Biochemist: The target is an acetyltransferase with this sequence: MKSQMNLGTKAYEQIEKIVPINQKLVQELNTGVHSGDEVRQTVSQIINEKIDPSTEIRLPFWTDFGRNLHIGKNVFINSGSMFTDMGGIYLGDNVLIGPNVTIASVNHRIDPEQRRHLDLKSVYIHDNAWIGSNVTVIPGVVIGENSIVGAGAVVTKNVPANTIVGGVPAQIIRTIKGEN

The starting design is a 73-residue minibinder: MSKTKKRYLEYQKAMKKLRKEYEKAQKKKGDKGVTEKEFDEFEAALNLYSAYGLTPKELLKKLLKKIKKKLKS

In silico complex, binder last:
């Protein structure tokens, strides 16, 4: 579901106020040594919602906005992942995010005369999904429950539930049903 | 059901309702009611509901009130 955000709007003005606050929090989080509880506390400030104690986040952790990132229970986010979350990024329960994953919810416009304006498309990663190392997920993608995205994939289309995908662009490899 | 799934579904429902009400306003008054540019701003605001510290439903209510106001003038 796409939402358009033009520069000079009230919505864009709100973005401008939040970004420097988020940048400071992200820099503080990624500098020095922190306990797991300290990481959850600072990420709770970044997303403006309490991180469940069962969720583990490894550093560095990157967001460009922060306040439209939604993280479920028992989530694991490995080091180096980046969330451009202005358009909304939703991680269900028990989601595993590998290292150096990029999830984007923001596009610039295809028309060069409109290029600076934004298209916001939410991303939803359903419960129990496993996103491998160095995966890129583009705006608007839904990754179905229990699915696996192979390392290095670029996910450009929705992934059905109970499915393994891989490659650039990601393609279905097989379903998750045990034998077959 | 996970909290995140419930919030996402609430967001999707709110966005569909906002679009329906914009389409009704367009049918009644065209751009004299709510322009496409104004609607784009409402959609962007609703997408960013969490930045305002609101639920999708709470922000939708505020936006629909604005649409009703424009239809009266």
């Amino acid at each position: 579901m796409k939402s358009q955000m033009n520069l000079g709007t009230k919505a864009y003005e709100q973005i401008e106020k939040i970004v420097p606050i988020n940048q400071k929090l992200v820099q503080e989080l990624n500098t020095g040594v922190h306990s797991g509880d300290e990481v959850r506390q600072t990420v709770s400030q970044i997303i403006n919602e309490k991180i469940d104690p069962s969720t583990e986040i490894r550093l560095p952790f990157w967001t460009d906005f922060g306040r439209n990132l939604h993280i479920g229970k028992n989530v694991f986010i490995n080091s180096g992942s980046m969330f451009t979350d202005m358009g909304g990024i939703y991680l269900g329960d028990n989601v595993l995010i590998g290292p150096n994953v990029t999830i984007a919810s923001v596009n610039h416009r295809i028309d060069p005369e409109q290029r600076r304006h934004l298209d916001l498309k939410s991303v939803y990663i359903h419960d129990n999904a496993w996103i491998g190392s160095n995966v890129t997920v583009i705006p608007g993608v839904v990754i179905g429950e229990n699915s696996i995205v192979g390392a290095g994939a670029v996910v450009t289309k929705n992934v059905p539930a109970n499915t393994i995908v891989g490659g650039v662009p990601a393609q279905i490899i097989r379903t998750i049903k045990g034998e077959n | 059901m996970s909290k995140t799934k419930k919030r996402y579904l609430e967001y999707q429902k709110a966005m569909k309702k906002l679009r329906k009400e914009y389409e009704k306003a367009q049918k009644k008054k065209g751009d004299k009611g709510v322009t496409e540019k104004e609607f784009d701003e409402f959609e962007a605001a609703l997408n960013l509901y969490s930045a305002y510290g609101l639920t999708p439903k709470e922000l939708l209510k505020k936006l629909l009130k604005k649409i009703k106001k424009k239809l009266k003038s």

Where does it sit?

Structural biologist: Its first helix lies against target strand residues Y90 and Y124 and reaches M1. Its second helix meets a hydrophobic patch formed by the target's M5, I15, F65 and M86, with polar contacts around R67 and N68. All structures and effects here are computed, with each outcome based on how a predicted interface is rated rather than on measurement.

Biochemist: What does K5Y do in the binder's first helix?

Structural biologist: It is predicted to stabilize the complex. The lysine packs against target Y124, while the tyrosine also reaches H126 and hydrogen-bonds to Y124 through its backbone. A broad ring plausibly suits these aromatic neighbors. This mutant becomes the baseline.

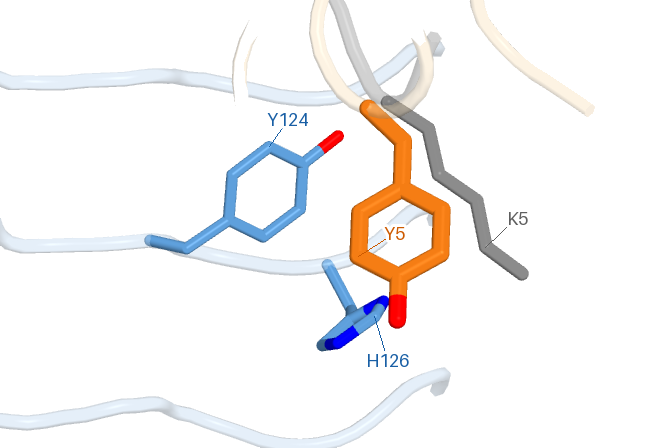
K5Y beside target Y124 and H126, with the old side chain gray, the new one orange and target residues blue. Throughout, dashed lines are the polar contacts of just the one model drawn; the discussion ignores those that don't recur across predictions.

Biochemist: And R7F, Q12V and R19D together, in that helix?

Structural biologist: That mutant scores far below the baseline. Originally R7 grazes target Y90, Q12 rests on M1, and R19 hydrogen-bonds to the backbone of K2. Afterward the binder has no reliable placement, so I cannot single out a cause.

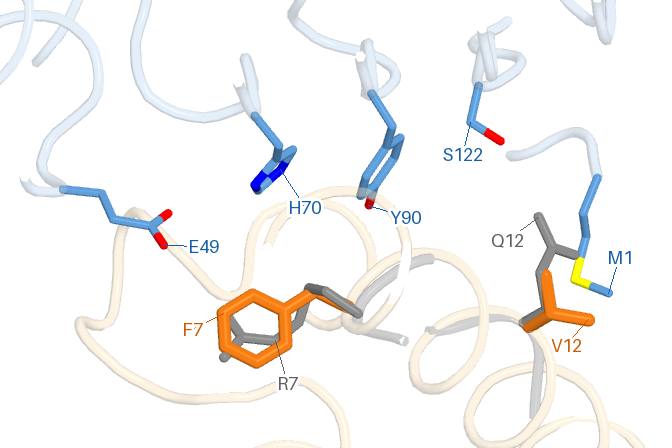
R7F and Q12V overlaid on the baseline pose, near target M1, H70 and Y90.

Biochemist: What about leucines along the helix: Y5L, Q12L and K16L?

Structural biologist: Predicted binding is reduced. L12 and L16 pack on target M1 as their predecessors do. L5 keeps the Y124 contacts but loses H126, which makes the missing ring a suspect, though the replacements are not separated.

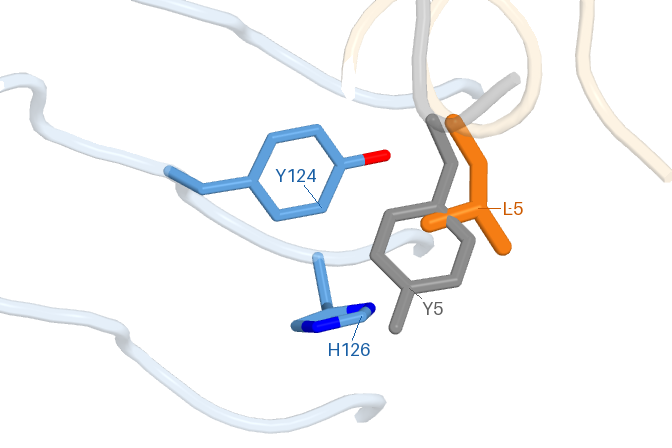
Y5L with target Y124 and H126.

Biochemist: How does R19I fare with Y49T and A51M from the second helix?

Structural biologist: The combination is computed to be strongly unfavorable. Y49's hydrogen bonds to target H70 and Y90 disappear, with threonine holding no lasting contact, and I19 loses the arginine's bond to the K2 backbone. M51 extends to target Q14 and I18 while keeping alanine's contact with F65, but any benefit is apparently outweighed.

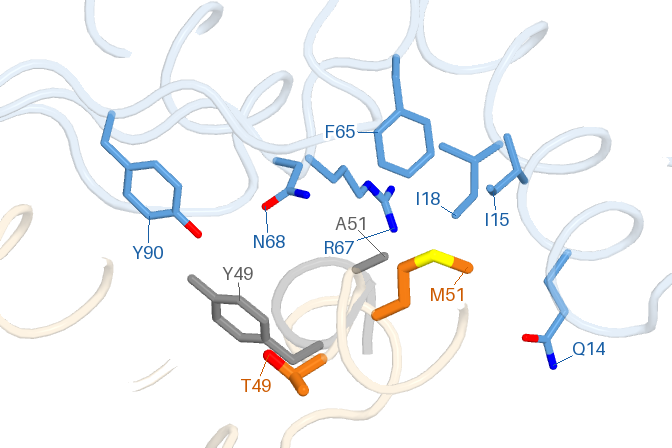
A51M and Y49T among target Q14, I18, F65 and Y90.

Biochemist: What happens with N47S in the second helix?

Structural biologist: It outperforms the baseline in silico. The asparagine hydrogen-bonds to the backbone of target M86 and, through its own backbone, to N68. Serine only brushes those residues and S3, M5 and L120. The contacts do not explain the gain, though a smaller side chain may fit more easily. N47S joins K5Y in the baseline.

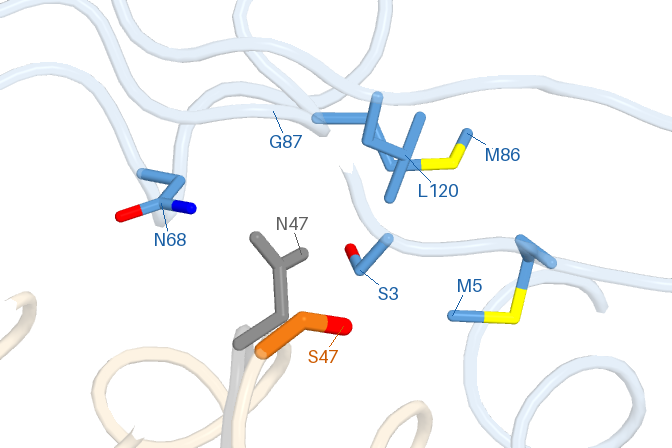
N47S surrounded by target S3, M5, N68, M86 and L120.

Biochemist: And T4S, E41W and A51F, across both helices?

Structural biologist: They are predicted to destabilize the complex severely. In the baseline, T4 nestles against target H70, I71 and L91, E41 skims T9, and A51 rests on F65. The mutant has no trustworthy pose. The added rings might crowd the interface, but that is conjecture.

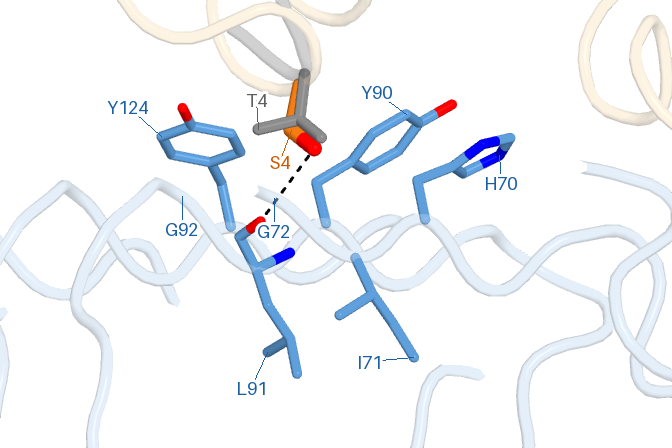
T4S near target H70, I71, L91 and Y124.

Biochemist: What does Y11M alone do in the first helix?

Structural biologist: It underperforms in silico. The tyrosine lightly touches target S3, Y90 and S122, while methionine grazes only Y90. Such faint contacts explain little, although a rigid ring may cover this edge better.

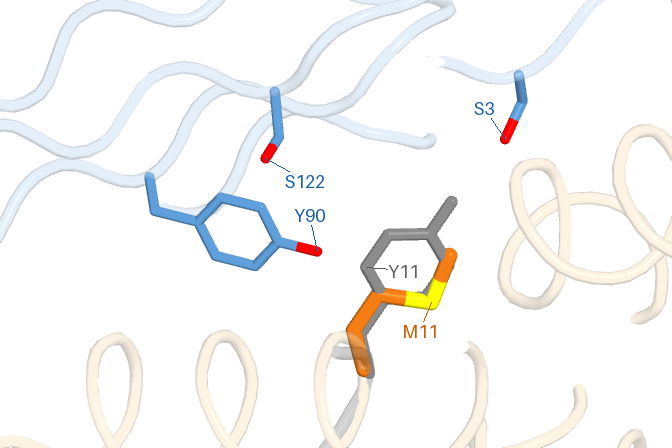
Y11M beside target S3, Y90 and S122.

Biochemist: And T4S by itself?

Structural biologist: It scores below the baseline. Serine keeps the hydrogen bond to the target L91 backbone but loses the packing on H70, I71 and L91 and the bond to Y124. Binder Y5 also loses its backbone bond to Y124. Threonine's methyl group seems to seat this end of the helix. The drop is milder than with E41W and A51F added.

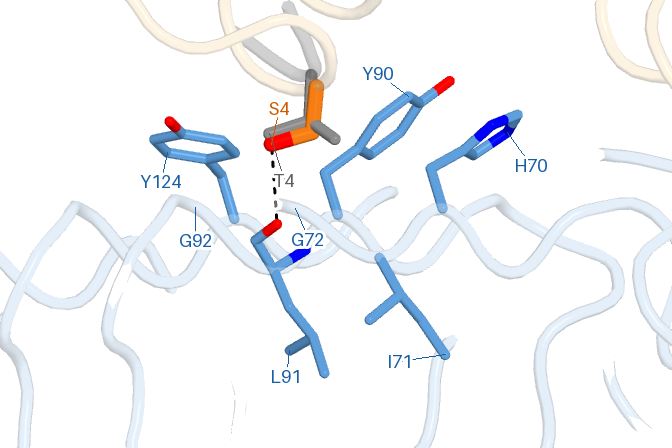
T4S against target H70, I71, L91 and Y124.

Biochemist: One helical turn along, what about Y8L?

Structural biologist: Predicted binding falls sharply. The tyrosine packs on target Y90, S122 and Y124. Leucine keeps the aromatic partners but loses S122, and binder Y49 loses its hydrogen bond to H70. I infer that hydrophobicity alone cannot substitute for a flat ring here.

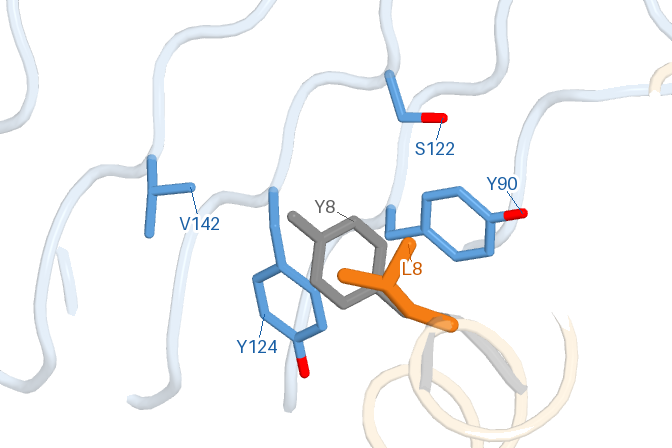
Y8L among target Y90, S122, Y124 and V142.

Biochemist: How about Y8W with S50E and Y52D in the second helix?

Structural biologist: That set is computed to be unfavorable. Tryptophan keeps target Y90 and Y124, adds V142 and hydrogen-bonds to S122. However, E50 gives up serine's bonds to N68 and the R67 backbone and brings its negative charge near target E49, while D52 loses most of tyrosine's contact with Q14. Those changes could mask a tolerated tryptophan.

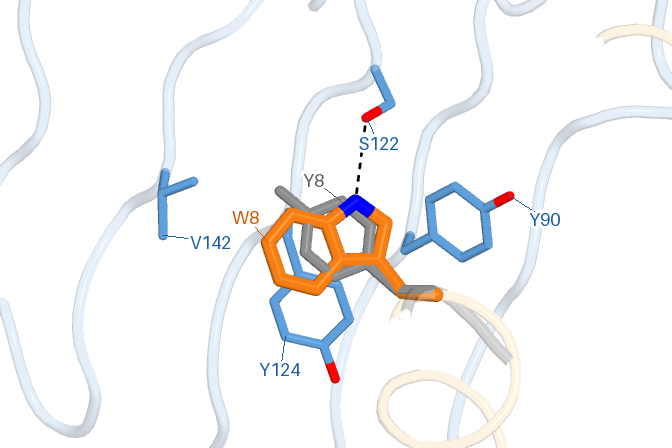
Y8W with target Y90, S122, Y124 and V142.

Biochemist: What does Y5V do?

Structural biologist: It underperforms by a wide margin in silico. Tyrosine's contacts with target Y124 and H126 give way to an uncertain pose. Valine is short and branches close to the backbone, so it may both lack reach and suit the helix poorly.

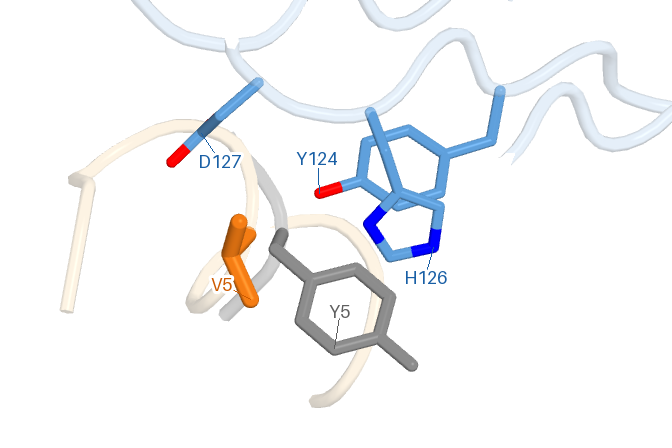
Y5V near target Y124, H126 and D127.

Biochemist: And E41D in the second helix?

Structural biologist: Predicted binding is essentially unchanged. Either acid only skims target T9, so shortening the side chain seems to matter little. The baseline keeps glutamate.

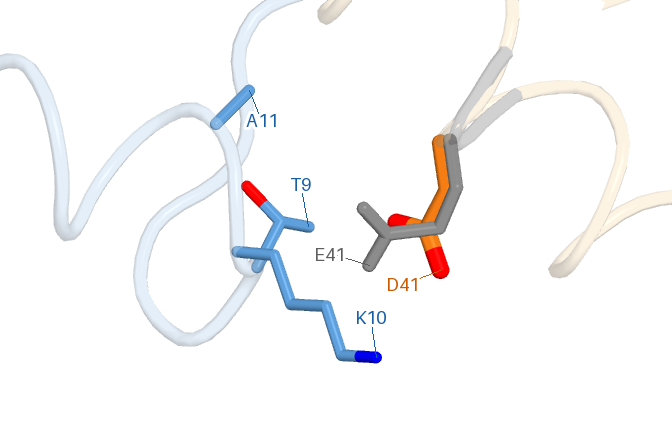
E41D beside target T9, K10 and A11.

Biochemist: Further along that helix, what about L48E?

Structural biologist: It is predicted to destabilize the complex greatly. Leucine sits among target M5, A11, I15 and F65, whereas the glutamate mutant finds no dependable pose. Burying a carboxylate in that oily patch would cost its hydration with little in return.

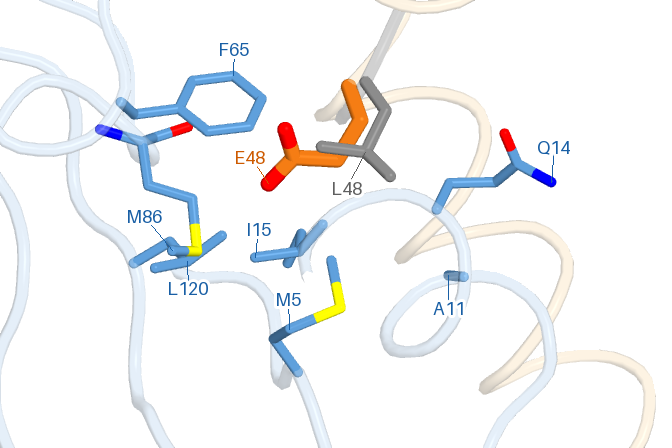
L48E overlaid on the baseline pose, among target M5, A11, I15 and F65.

Biochemist: How does E43D compare?

Structural biologist: It scores about level with the baseline. Glutamate brushes target K2 and S3, while aspartate packs on S3 and hydrogen-bonds to it. The new bond may merely replace one with water, and the replacement is not kept.

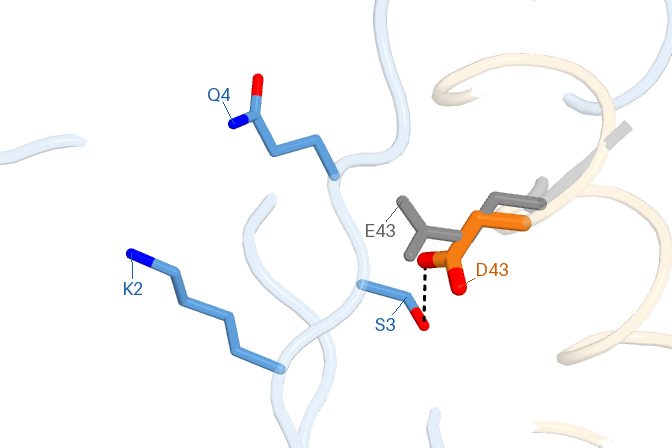
E43D near target K2, S3 and Q4.

Biochemist: And K3I, at the start of the first helix?

Structural biologist: It is computed to be roughly neutral. The lysine's salt bridge to target E49 goes, and isoleucine finds no stable partner, while binder R19 gains contacts with M1 and K2. Either the bridge contributes little or those gains offset it. K3 stays.

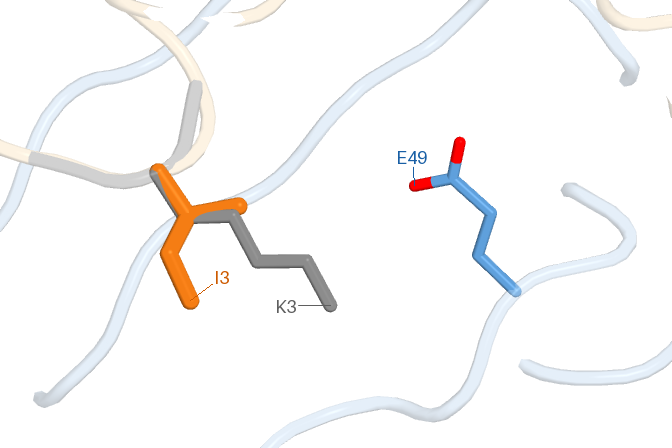
K3I with target E49.

Biochemist: What about Y8S?

Structural biologist: Predicted binding is drastically reduced. The ring packed on target Y90, S122 and Y124 is gone, and the binder can no longer be placed with confidence. Together with Y8L, this suggests that neither a hydroxyl nor an aliphatic side chain replaces the aromatic surface.

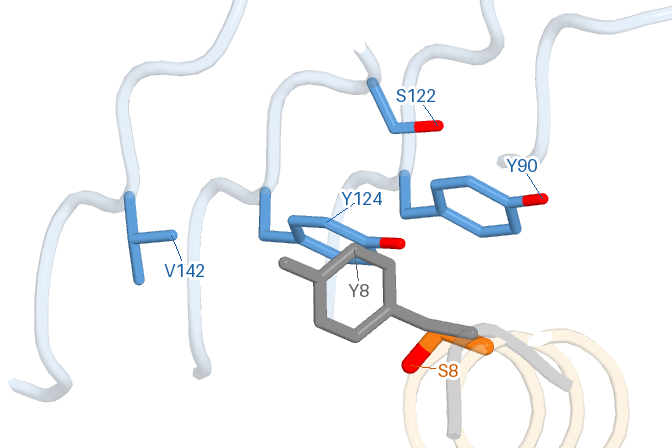
Y8S among target Y90, S122, Y124 and V142.

Biochemist: What do D40L, E41D and S47T do together in the second helix?

Structural biologist: Predicted binding is improved. Where serine makes only glancing contacts, T47 hydrogen-bonds to target S3, bonds through its backbone to N68, and packs on G87 and L120. D41 trades a faint touch on T9 for a hydrogen bond to the A11 backbone, while position 40 still just grazes Q4. Threonine looks a snug fit, but its effect is not isolated, and E41D is neutral alone. All three enter the baseline.

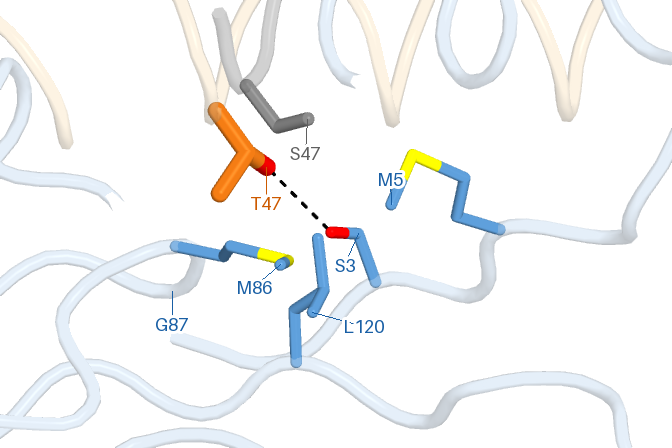
S47T among target S3, M5, G87 and L120.

Biochemist: And S2Y near the binder's N-terminus, with D41L and A44P?

Structural biologist: That mutant scores far below the baseline. Beforehand, S2 hydrogen-bonds to target Y124, D41 bonds to the A11 backbone, and A44 packs on M5. Afterward no convincing pose remains. Proline could disrupt the second helix, but either other replacement may contribute.

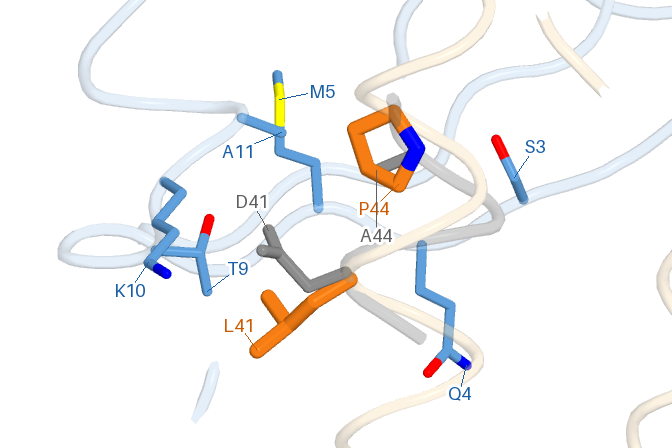
A44P and D41L overlaid on the baseline pose, near target M5, T9 and A11.

Biochemist: Which design comes out best overall?

Structural biologist: The one carrying K5Y, D40L, E41D and N47T relative to the start. It scores far above the starting design and has a confidently predicted interface. Its sequence is: MSKTYKRYLEYQKAMKKLRKEYEKAQKKKGDKGVTEKEFLDFEAALTLYSAYGLTPKELLKKLLKKIKKKLKS

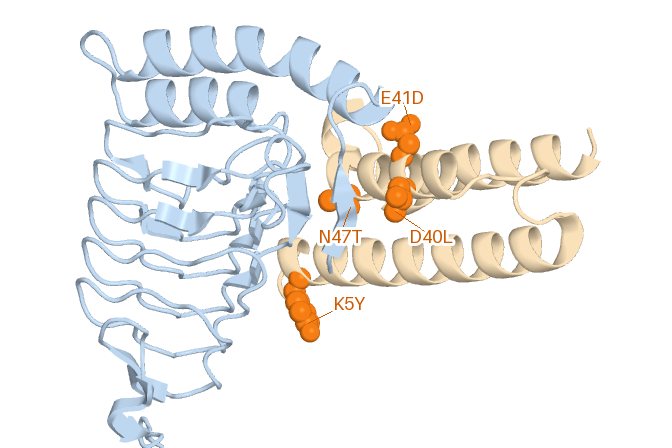
The final complex, with the target pale blue, the binder pale orange and side chains that differ from the start as orange spheres.

Biochemist: So what does this target want from a binder?

Structural biologist: On the first helix, the predictions favor threonine at 4 against target H70, I71 and L91, tyrosine at 5 against Y124 and H126, and tyrosine at 8 against Y90 and Y124. Tyrosine is also preferred to methionine at 11.

On the second helix, they favor hydrophobic L48 against target I15, F65 and M86, and a small hydroxyl-bearing residue at 47. Binder Y49 and S50 supply hydrogen bonds, and A44 and A51 pack closely, though these are changed only in combinations. Positions 3, 41 and 43 tolerate the single replacements tried.

The predictions argue against charge at 48, trimming T4 to serine, and small or aliphatic side chains at 5 and 8. More tentatively, they discourage an acid at 50, near target E49, and proline within the second helix.